# A nanobody against a Roseobacteraceae universal stress protein

The most distinctive residue of this site was the methionine that begins the target's chain, offering both a flexible hydrophobic side chain and backbone groups for hydrogen bonding. The target was a universal stress protein from Roseobacteraceae, and the binder was a 114-residue nanobody. All structures and binding outcomes here were computed, and none was measured.

Target sequence: MFKNILLPVDIEHPESWAKSLPMAVELAGTTGTLHLLGVVHDIGSAWVAQSLPRDFEATSLQMMKTRLKELAAQELPQDLSVKTHVGHGHIAERILMMADSVGADLIVIAALHSDDLRTLMVGSNSGKVVRHAKIPVLTVR

Starting nanobody: QVQLQESGGGLVQAGGSLRLSCAASGSISSSGVMGWYRQAPGKQREFVAISIKGSTAYAGSVKGRFTISRDNAKNTVYLQMNSLEPEDTAVYYCNVLQSGIEYWGQGTQVTVSA

Predicted starting complex, target first:
């Protein structure tokens, strides 16, 4: 079955992982490893980025890592092999790079259809991931 | 214990179509993973397609040509194979993953002639 499954999550929006997390657990079985990925995206304005504290990126990555570990402890079986990863930058690019880095053989990604409400960071990138991934992608709607 | 029986394999000309079926005996959860793998002579078994809770994933080599579907009432998964190529020649295996346990069928031969 699958040995390394990459599951990007938008930690701020549970709807981005609520359906996909149980599916990824089933797909990992007893021998696979589930890789959770949180991406701290780029600040859109250069002047805003310049006004932030020098350690803002490092602090943001540390906070993301902590929240991913809390999610894993709260929502995943204790006997599941789980690893947590953080990245900074463009979301779809970081998903694809992390898939290569961990040797993933499947990406599980939410593709939410709520077009007139809020755009989820992970869900809005699912099309780019599907187009560019070199491995199978399970799109969860 | 689950037992899997594949059917629908055979010989077909390139460009043709086949539909594989895999019937499961025993209890399959509606949330279990059902899928298809294949093994060509001298090669490792490779992923073809999976279905879980209405979501599907495909190997890049079959995407757009093959369609997995399942009938949970009959405990059966299907693989519709269109636009077949000689490279699709293999033994096709049904697979179920449920509660961390993998079940495999005996396989059905698919041969695509030029």
């Amino acid at each position: 079955m699958f040995k390394n499954i990459l599951l990007p999550v938008d930690i701020e929006h549970p709807e981005s992982w609520a359906k996909s997390l149980p599916m990824a657990v089933e797909l990992a079985g007893t021998t696979g490893t589930l890789h959770l990925l949180g991406v701290v995206h780029d600040i859109g304005s250069a002047w805003v980025a310049q006004s932030l504290p020098r350690d803002f990126e490092a602090t943001s990555l540390q906070m993301m890592k902590t929240r991913l570990k809390e999610l894993a402890a709260q929502e995943l079986p204790q006997d599941l092999s789980v690893k947590t990863h953080v990245g900074h930058g463009h979301i779809a690019e970081r998903i694809l790079m992390m898939a290569d880095s961990v040797g993933a053989d499947l990406i599980v990604i939410a593709a939410l259809h709520s077009d007139d409400l809020r755009t989820l960071m992970v869900g809005s990138n699912s099309g780019k991931v599907v187009r560019h991934a070199k491995i199978p992608v399970l799109t969860v709607r | 214990q689950v037992q899997l029986q594949e059917s629908g394999g055979g010989l077909v000309q390139a460009g043709g179509s086949l539909r594989l079926s895999c019937a499961a005996s025993g209890s399959i959860s509606s949330s279990g993973v059902m899928g298809w793998y294949r093994q060509a002579p001298g090669k490792q078994r490779e992923f073809v397609a999976i279905s879980i809770k209405g979501s599907t994933a495909y190997a890049g080599s079959v995407k757009g040509r093959f369609t997995i579907s399942r009938d949970n009432a009959k405990n059966t998964v299907y693989l519709q194979m269109n636009s077949l190529e000689p490279e699709d020649t293999a033994v096709y295996y049904c697979n179920v993953l449920q509660s961390g346990i993998e079940y495999w069928g005996q396989g059905t031969q698919v041969t695509v002639s030029a």

Numbering runs sequentially along each chain rather than following an antibody scheme. In the starting model, binder Y37, L97 and E102 gathered around target M1, while binder F47 and I50 lay against target F2. Binder V33, I52, K53 and L97 covered a target helix bearing M23, E26 and L27, and binder S55 and A57 rested on a strand at target L138.

Each variant was built from and compared with the reference, meaning the best design so far. The starting nanobody was the first reference.

## 1. Positions 33 and 57

The binder bearing V to K at position 33 and A to W at position 57 was predicted to underperform the reference by a wide margin. In CDR1, V33 had packed against target E26 and L27, and in CDR2, A57 had sat on target L138. The variant could not be placed confidently on the target. A charge beside a leucine or a bulky indole against the strand could each have been responsible, and neither substitution was kept.

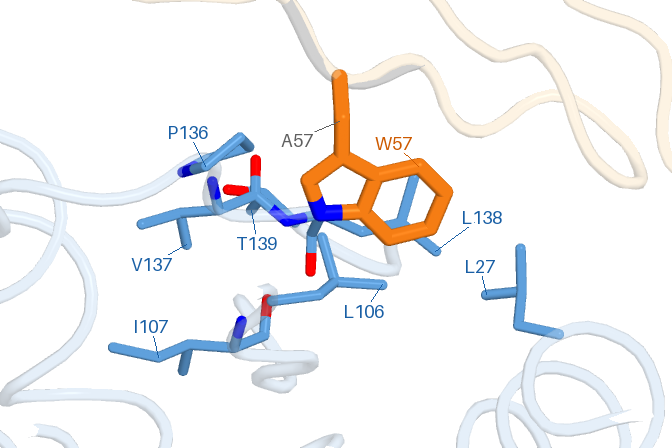
A to W at position 57, laid onto the reference pose near target L106, P136 and L138, with the old side chain gray, the new one orange and target residues blue. Each close-up shows one of several predicted models, with close polar atoms joined by dashes; some don't hold up in repeat predictions, and the text doesn't count them.

## 2. Positions 33, 53, 55 and 100

With V to T at position 33, K to N at position 53, S to Y at position 55 and G to A at position 100, predicted affinity fell sharply. Binder K53 had lain along target M23, S55 had hydrogen-bonded to the backbone of target T139, and G100 had only grazed target G29 and T30. No reliable pose emerged, so the loss could not be assigned to any one substitution. All were dropped.

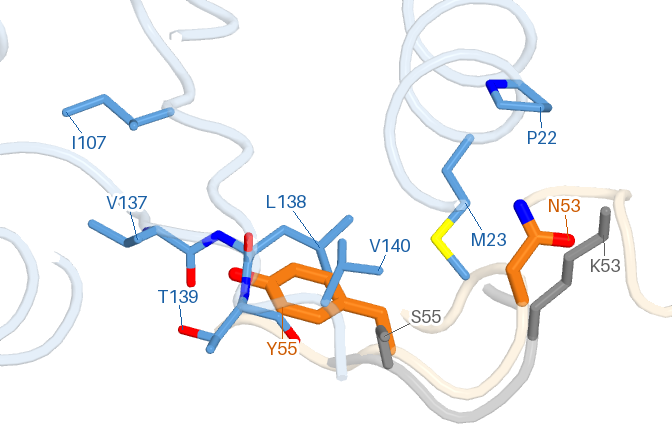
S to Y at position 55 and K to N at position 53, overlaid on the reference pose beside target M23, L138 and T139.

## 3. Position 100

G to R at position 100 was computed to be affinity-neutral. Where the CDR3 glycine had made only glancing contact, arginine packed on target G29, hydrogen-bonded to its backbone and formed a salt bridge with target D79. Its own backbone bonded to target E26, which binder L97 now also touched. These contacts did not explain the flat result, although ordering a long, exposed side chain can cost as much as it returns. The reference was unchanged.

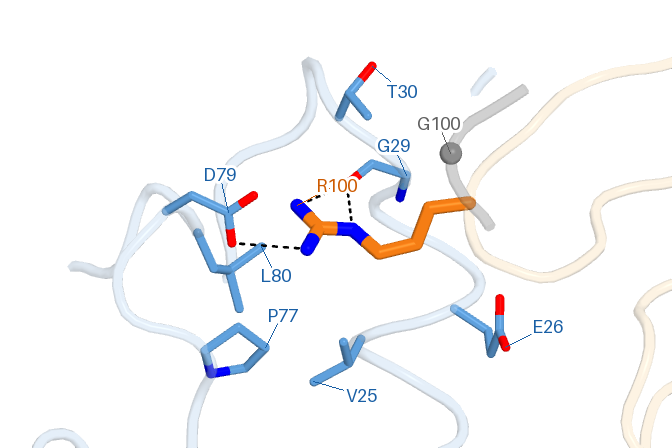
G to R at position 100, with target E26, G29 and D79.

## 4. Position 97

When L to I at position 97 was introduced, predicted binding declined steeply. In CDR3, L97 had spanned target M1 and L27, whereas the isoleucine variant had no dependable pose. The two side chains match in size and are both hydrophobic, so shape was the likely problem: isoleucine branches next to the backbone, where room may have been short. Leucine stayed.

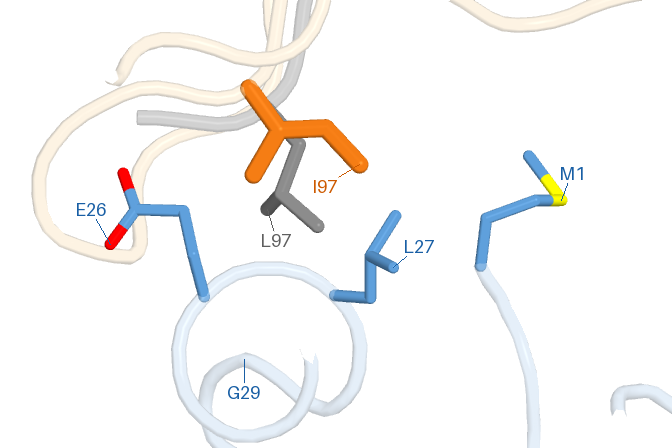
L to I at position 97, with target M1, E26 and L27.

## 5. Position 102

The binder bearing E to D at position 102 did far worse than the reference in the prediction. Binder E102 had packed against target M1 and hydrogen-bonded to its backbone, but aspartate scarcely reached that residue. The charge was unchanged, which suggested that glutamate's extra methylene was needed to deliver the carboxylate to the target's N-terminus. Glutamate was retained.

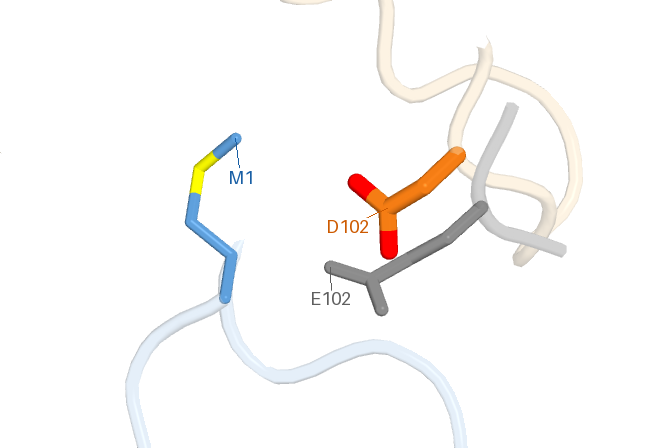
E to D at position 102, beside target M1.

## 6. Positions 53 and 97

With K to Q at position 53 and L to I at position 97, expected affinity dropped a long way. The substitutions altered binder side chains that had touched target M23 and target M1 and L27, respectively, and the complex was not modelled with confidence. Isoleucine alone had already produced a large loss, so this variant said little about glutamine. It was set aside.

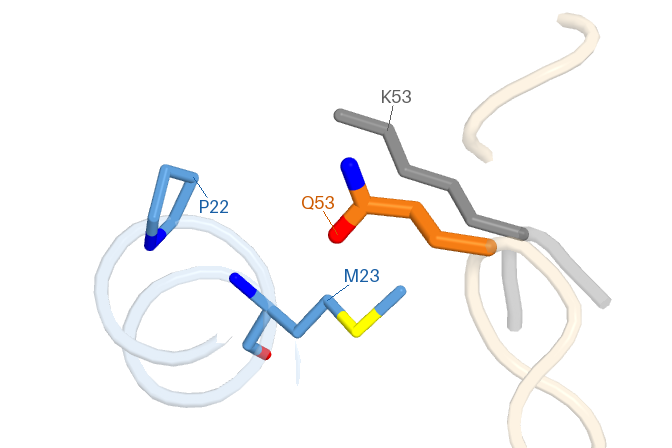
K to Q at position 53, superimposed on the reference pose near target P22 and M23.

## 7. Position 55

S to F at position 55 was predicted to be strongly affinity-reducing. Binder S55 had fitted against target L138 and bonded to the backbone of target T139, and with phenylalanine no convincing pose was found. The substitution both removed a hydroxyl and added a ring. Crowding against the strand was a plausible cause, consistent with the tyrosine in variant 2. Serine stayed.

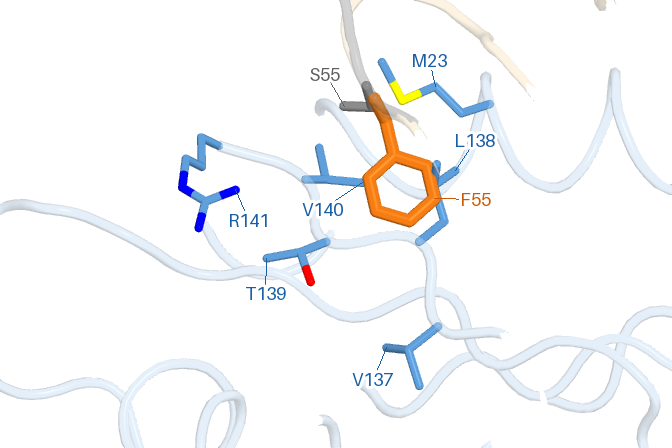
S to F at position 55, laid onto the reference pose beside target L138, T139 and V140.

## 8. Position 33

When V to F at position 33 was introduced, modelled binding weakened greatly. Binder V33 had sat directly against target E26 and L27, and the variant's placement was uncertain. Hydrophobic character was preserved, so the likelier fault was a ring too large for the space against the helix. The substitution was not kept.

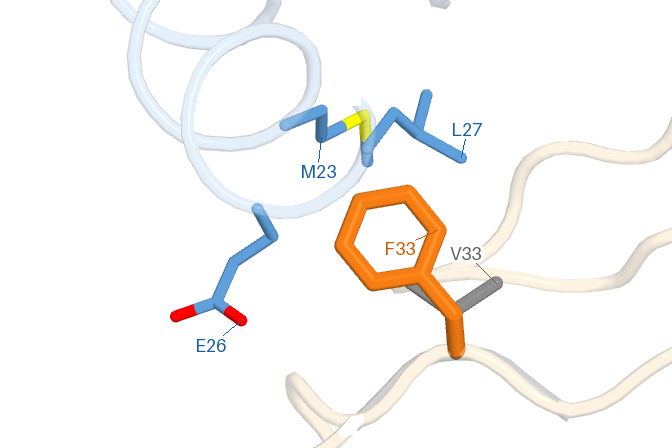
V to F at position 33, overlaid on the reference pose with target M23, E26 and L27.

## 9. Positions 53 and 55

The binder bearing K to Q at position 53 and S to A at position 55 was predicted to fall far short of the reference. Glutamine shortened and neutralized the side chain on target M23, while alanine removed the hydroxyl available to target T139. With no trustworthy pose, the two effects could not be separated. Neither substitution went forward.

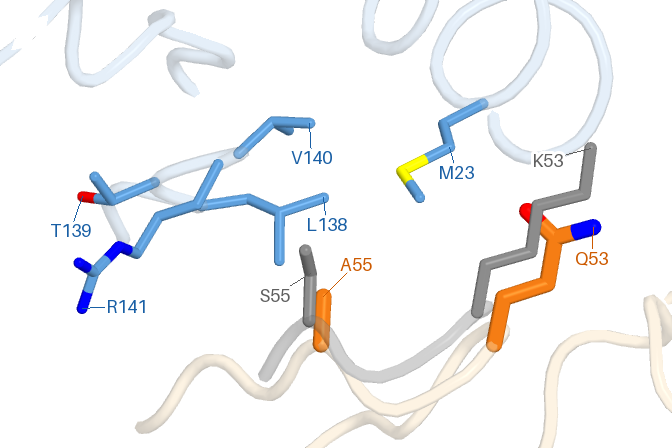
S to A at position 55 and K to Q at position 53, with target M23, L138 and T139.

## 10. Position 95

With N to D at position 95, predicted affinity fell heavily. Binder N95, at the base of CDR3, had only brushed target M1, yet the variant lacked a confident pose. So light a contact did not account for the loss, though a partly buried negative charge might have been costly. Asparagine remained.

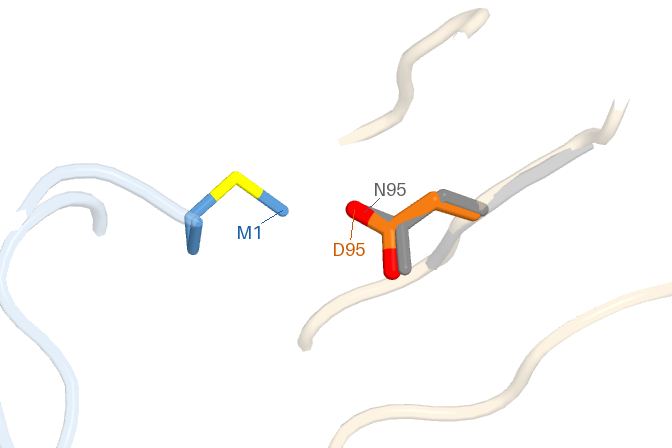
N to D at position 95, superimposed on the reference pose next to target M1.

## 11. Positions 31, 56, 95 and 97

Together, S to A at position 31, T to G at position 56, N to R at position 95 and L to I at position 97 were computed to be strongly affinity-reducing. Binder S31, T56 and N95 had made only marginal contact, with target E26, the strand around L138 and M1, respectively. No reliable complex was obtained. The isoleucine could have sufficed to cause this, leaving the other substitutions unjudged, and the set was discarded.

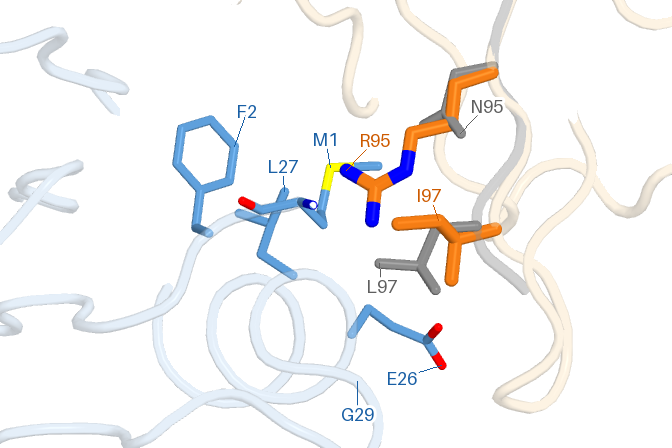
L to I at position 97 and N to R at position 95, laid onto the reference pose near target M1, F2 and L27.

## 12. Positions 56 and 97

When T to L at position 56 and L to F at position 97 were introduced, predicted binding declined markedly. Binder T56 had skimmed target V137 to T139, and L97 had packed on target M1 and L27. The variant had no well-defined pose. An aromatic ring may have overfilled the space at position 97, but the leucine at 56 could also have contributed. The reference stood.

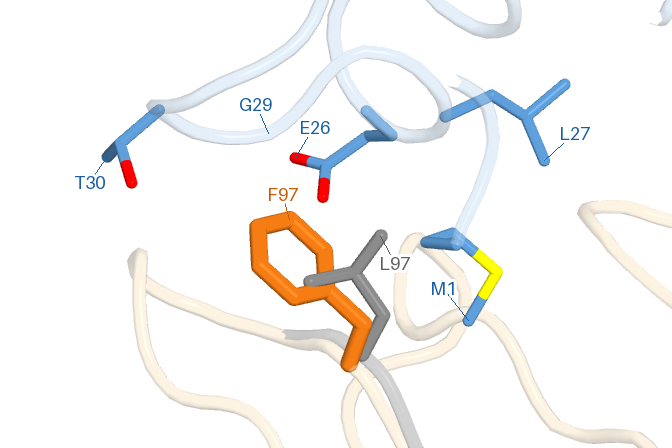
L to F at position 97, overlaid on the reference pose with target M1, L27 and G29.

## 13. Position 99

The binder bearing S to K at position 99 was predicted to outperform the reference. Serine had been at the fringe of target E26, whereas K99 hydrogen-bonded to it through the binder's backbone. No salt bridge appeared, so lysine may have helped by settling CDR3 against the helix or by general attraction to the acidic residue. This variant became the reference.

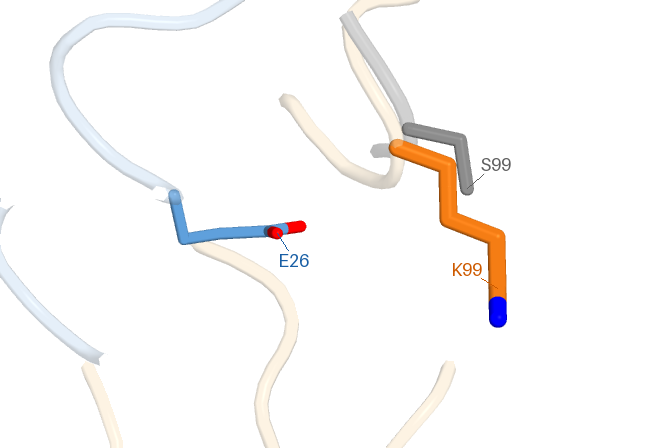
S to K at position 99, beside target E26.

## 14. Positions 33 and 98

With V to I at position 33 and Q to E at position 98, expected affinity fell substantially. Binder V33 had packed on target L27 in the reference, and I33 reached target M1 and E26 as well. Binder Q98 had lightly touched target E26, but E98 held no stable contact.

Binder K53 gained a salt bridge to target E26, but binder I52 lost its packing there, K99 lost its backbone bond, and L97 left target L27. The larger isoleucine may have displaced its neighbours, or the new glutamate may have been repelled by target E26. Neither substitution was kept.

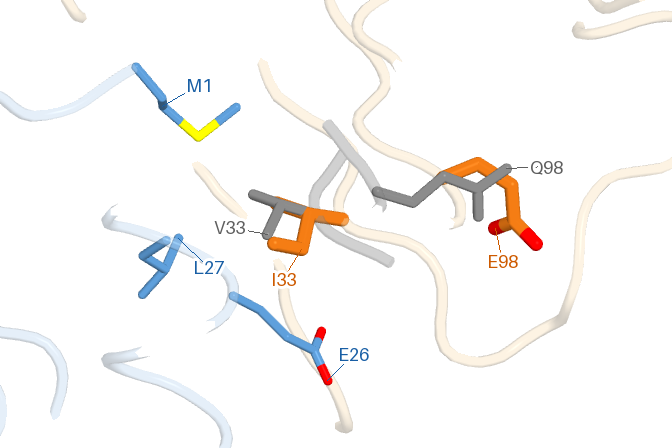
V to I at position 33 and Q to E at position 98, with target M1, E26 and L27.

## 15. Positions 54 and 100

The pairing of G to D at position 54 and G to R at position 100 was predicted to be affinity-enhancing. Binder position 54 had no persistent target contact before or after. R100 made the same bonds to target E26, G29 and D79 as in variant 3, and now also packed on target V25 and L80, while binder I52 lost contact with target E26.

Arginine alone had been neutral on the starting design, so the gain may have depended on K99, D54 or both. The pair was carried into the new reference.

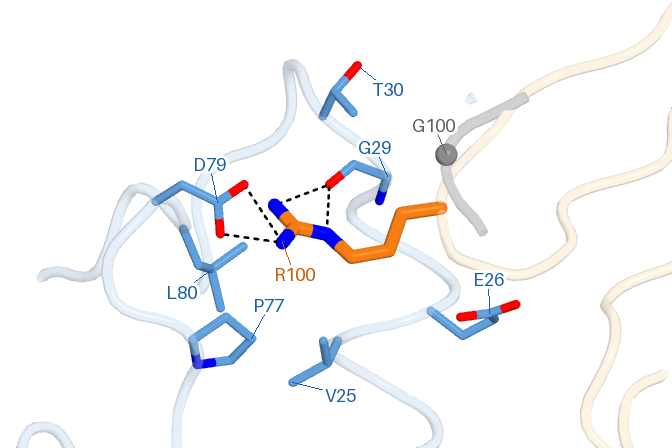
G to R at position 100, with target V25, E26, G29, D79 and L80.

## 16. Positions 33, 55, 96 and 97

When V to A at position 33, S to A at position 55, V to A at position 96 and L to G at position 97 were introduced, predicted binding improved. Every substitution made a side chain smaller. Binder A33 packed on target M1 instead of E26 and L27, and A55 stayed on target L138 without the bond to T139. Binder A96 just reached target M1, which valine had not steadily done, and G97 gave up leucine's packing, only grazing target M1 and E26.

Elsewhere, binder I50 and I52 gained packing on target L27, and I52 regained target E26, although binder Y37 no longer packed on target M1. Removing bulk plausibly let the helix settle against these isoleucines. No single substitution could be credited, and all four entered the reference.

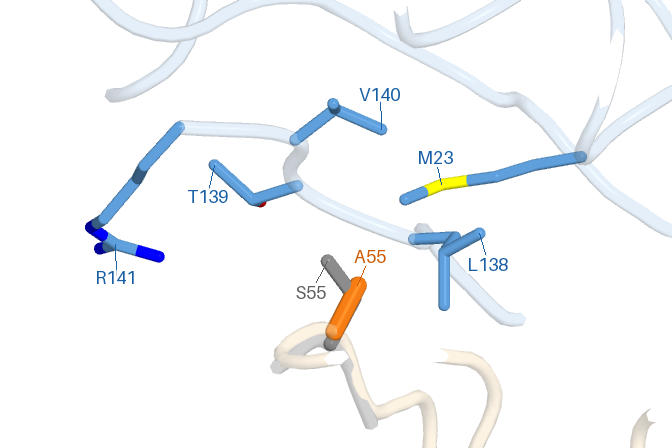
S to A at position 55, with target M23, L138 and T139.

## 17. Positions 33, 55, 97 and 100

The binder bearing A to V at position 33, A to S at position 55, G to L at position 97 and R to G at position 100 was predicted to underperform the reference. These were all returns to starting residues. Binder V33 again met target E26 and L27, S55 recovered its bond to target T139, and L97 packed on target M1, L27 and G29.

However, G100 lost the arginine's contacts and merely brushed target T30. Binder I50 and I52 came off target L27, and E102 lost its bond to target M1. This agreed with the idea that bulk at 33 and 97 held the helix away, though the arginine's removal confounded the comparison. The reference was kept.

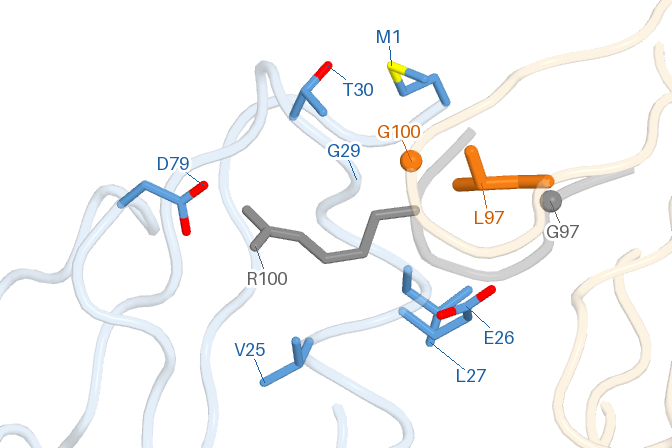
R to G at position 100 and G to L at position 97, with target M1, E26, L27, G29 and D79.

## The best design and what the target wants

Variant 16 was the best overall, with a confidently modelled interface and predicted binding far better than the start. It carried A33, D54, A55, A96, G97, K99 and R100.

Final nanobody: QVQLQESGGGLVQAGGSLRLSCAASGSISSSGAMGWYRQAPGKQREFVAISIKDATAYAGSVKGRFTISRDNAKNTVYLQMNSLEPEDTAVYYCNAGQKRIEYWGQGTQVTVSA

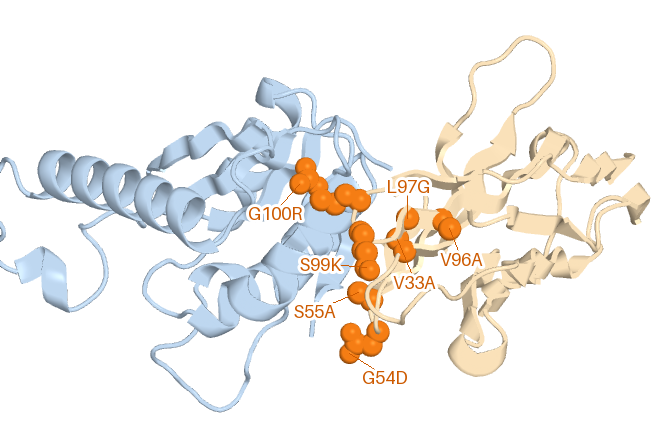
The whole final complex, with the target pale blue, the binder pale orange and side chains that differ from the start as orange spheres.

The predictions favored a hydrophobic centre, with binder F47 on target F2 and P136, I50 on target F2 and L27, and I52 on target M23, E26, L27 and L138. These binder positions were never varied, so their importance was inferred from contacts. Around them, the best design used small residues: alanine at 33 and glycine at 97, chosen together with other substitutions, and alanines at 55 and 57 against target L138.

At the edges, the predictions favored polar contacts. Target M1 took backbone hydrogen bonds from binder Y37, N95 and E102, with glutamate's length preferred at 102 and asparagine preferred over aspartate at 95. Target E26 bonded to the binder's backbone at 98 to 100, where K99 helped on its own. Binder R100 reached target D79, but accompanied a predicted gain only alongside K99 and D54. Binder K53 lay on target M23, and every variant replacing it fared poorly, though always with other changes present.

The predictions argued most clearly against aromatic rings at binder positions 33 and 55, isoleucine at 97, and aspartate at 95 or 102. Large rings at 57 and 97 and glutamate at 98 were also suspect, but were tested only in combination. Overall, the models favored a binder that left room for the target's helix and held the chain terminus and nearby acidic residues with well-placed polar groups.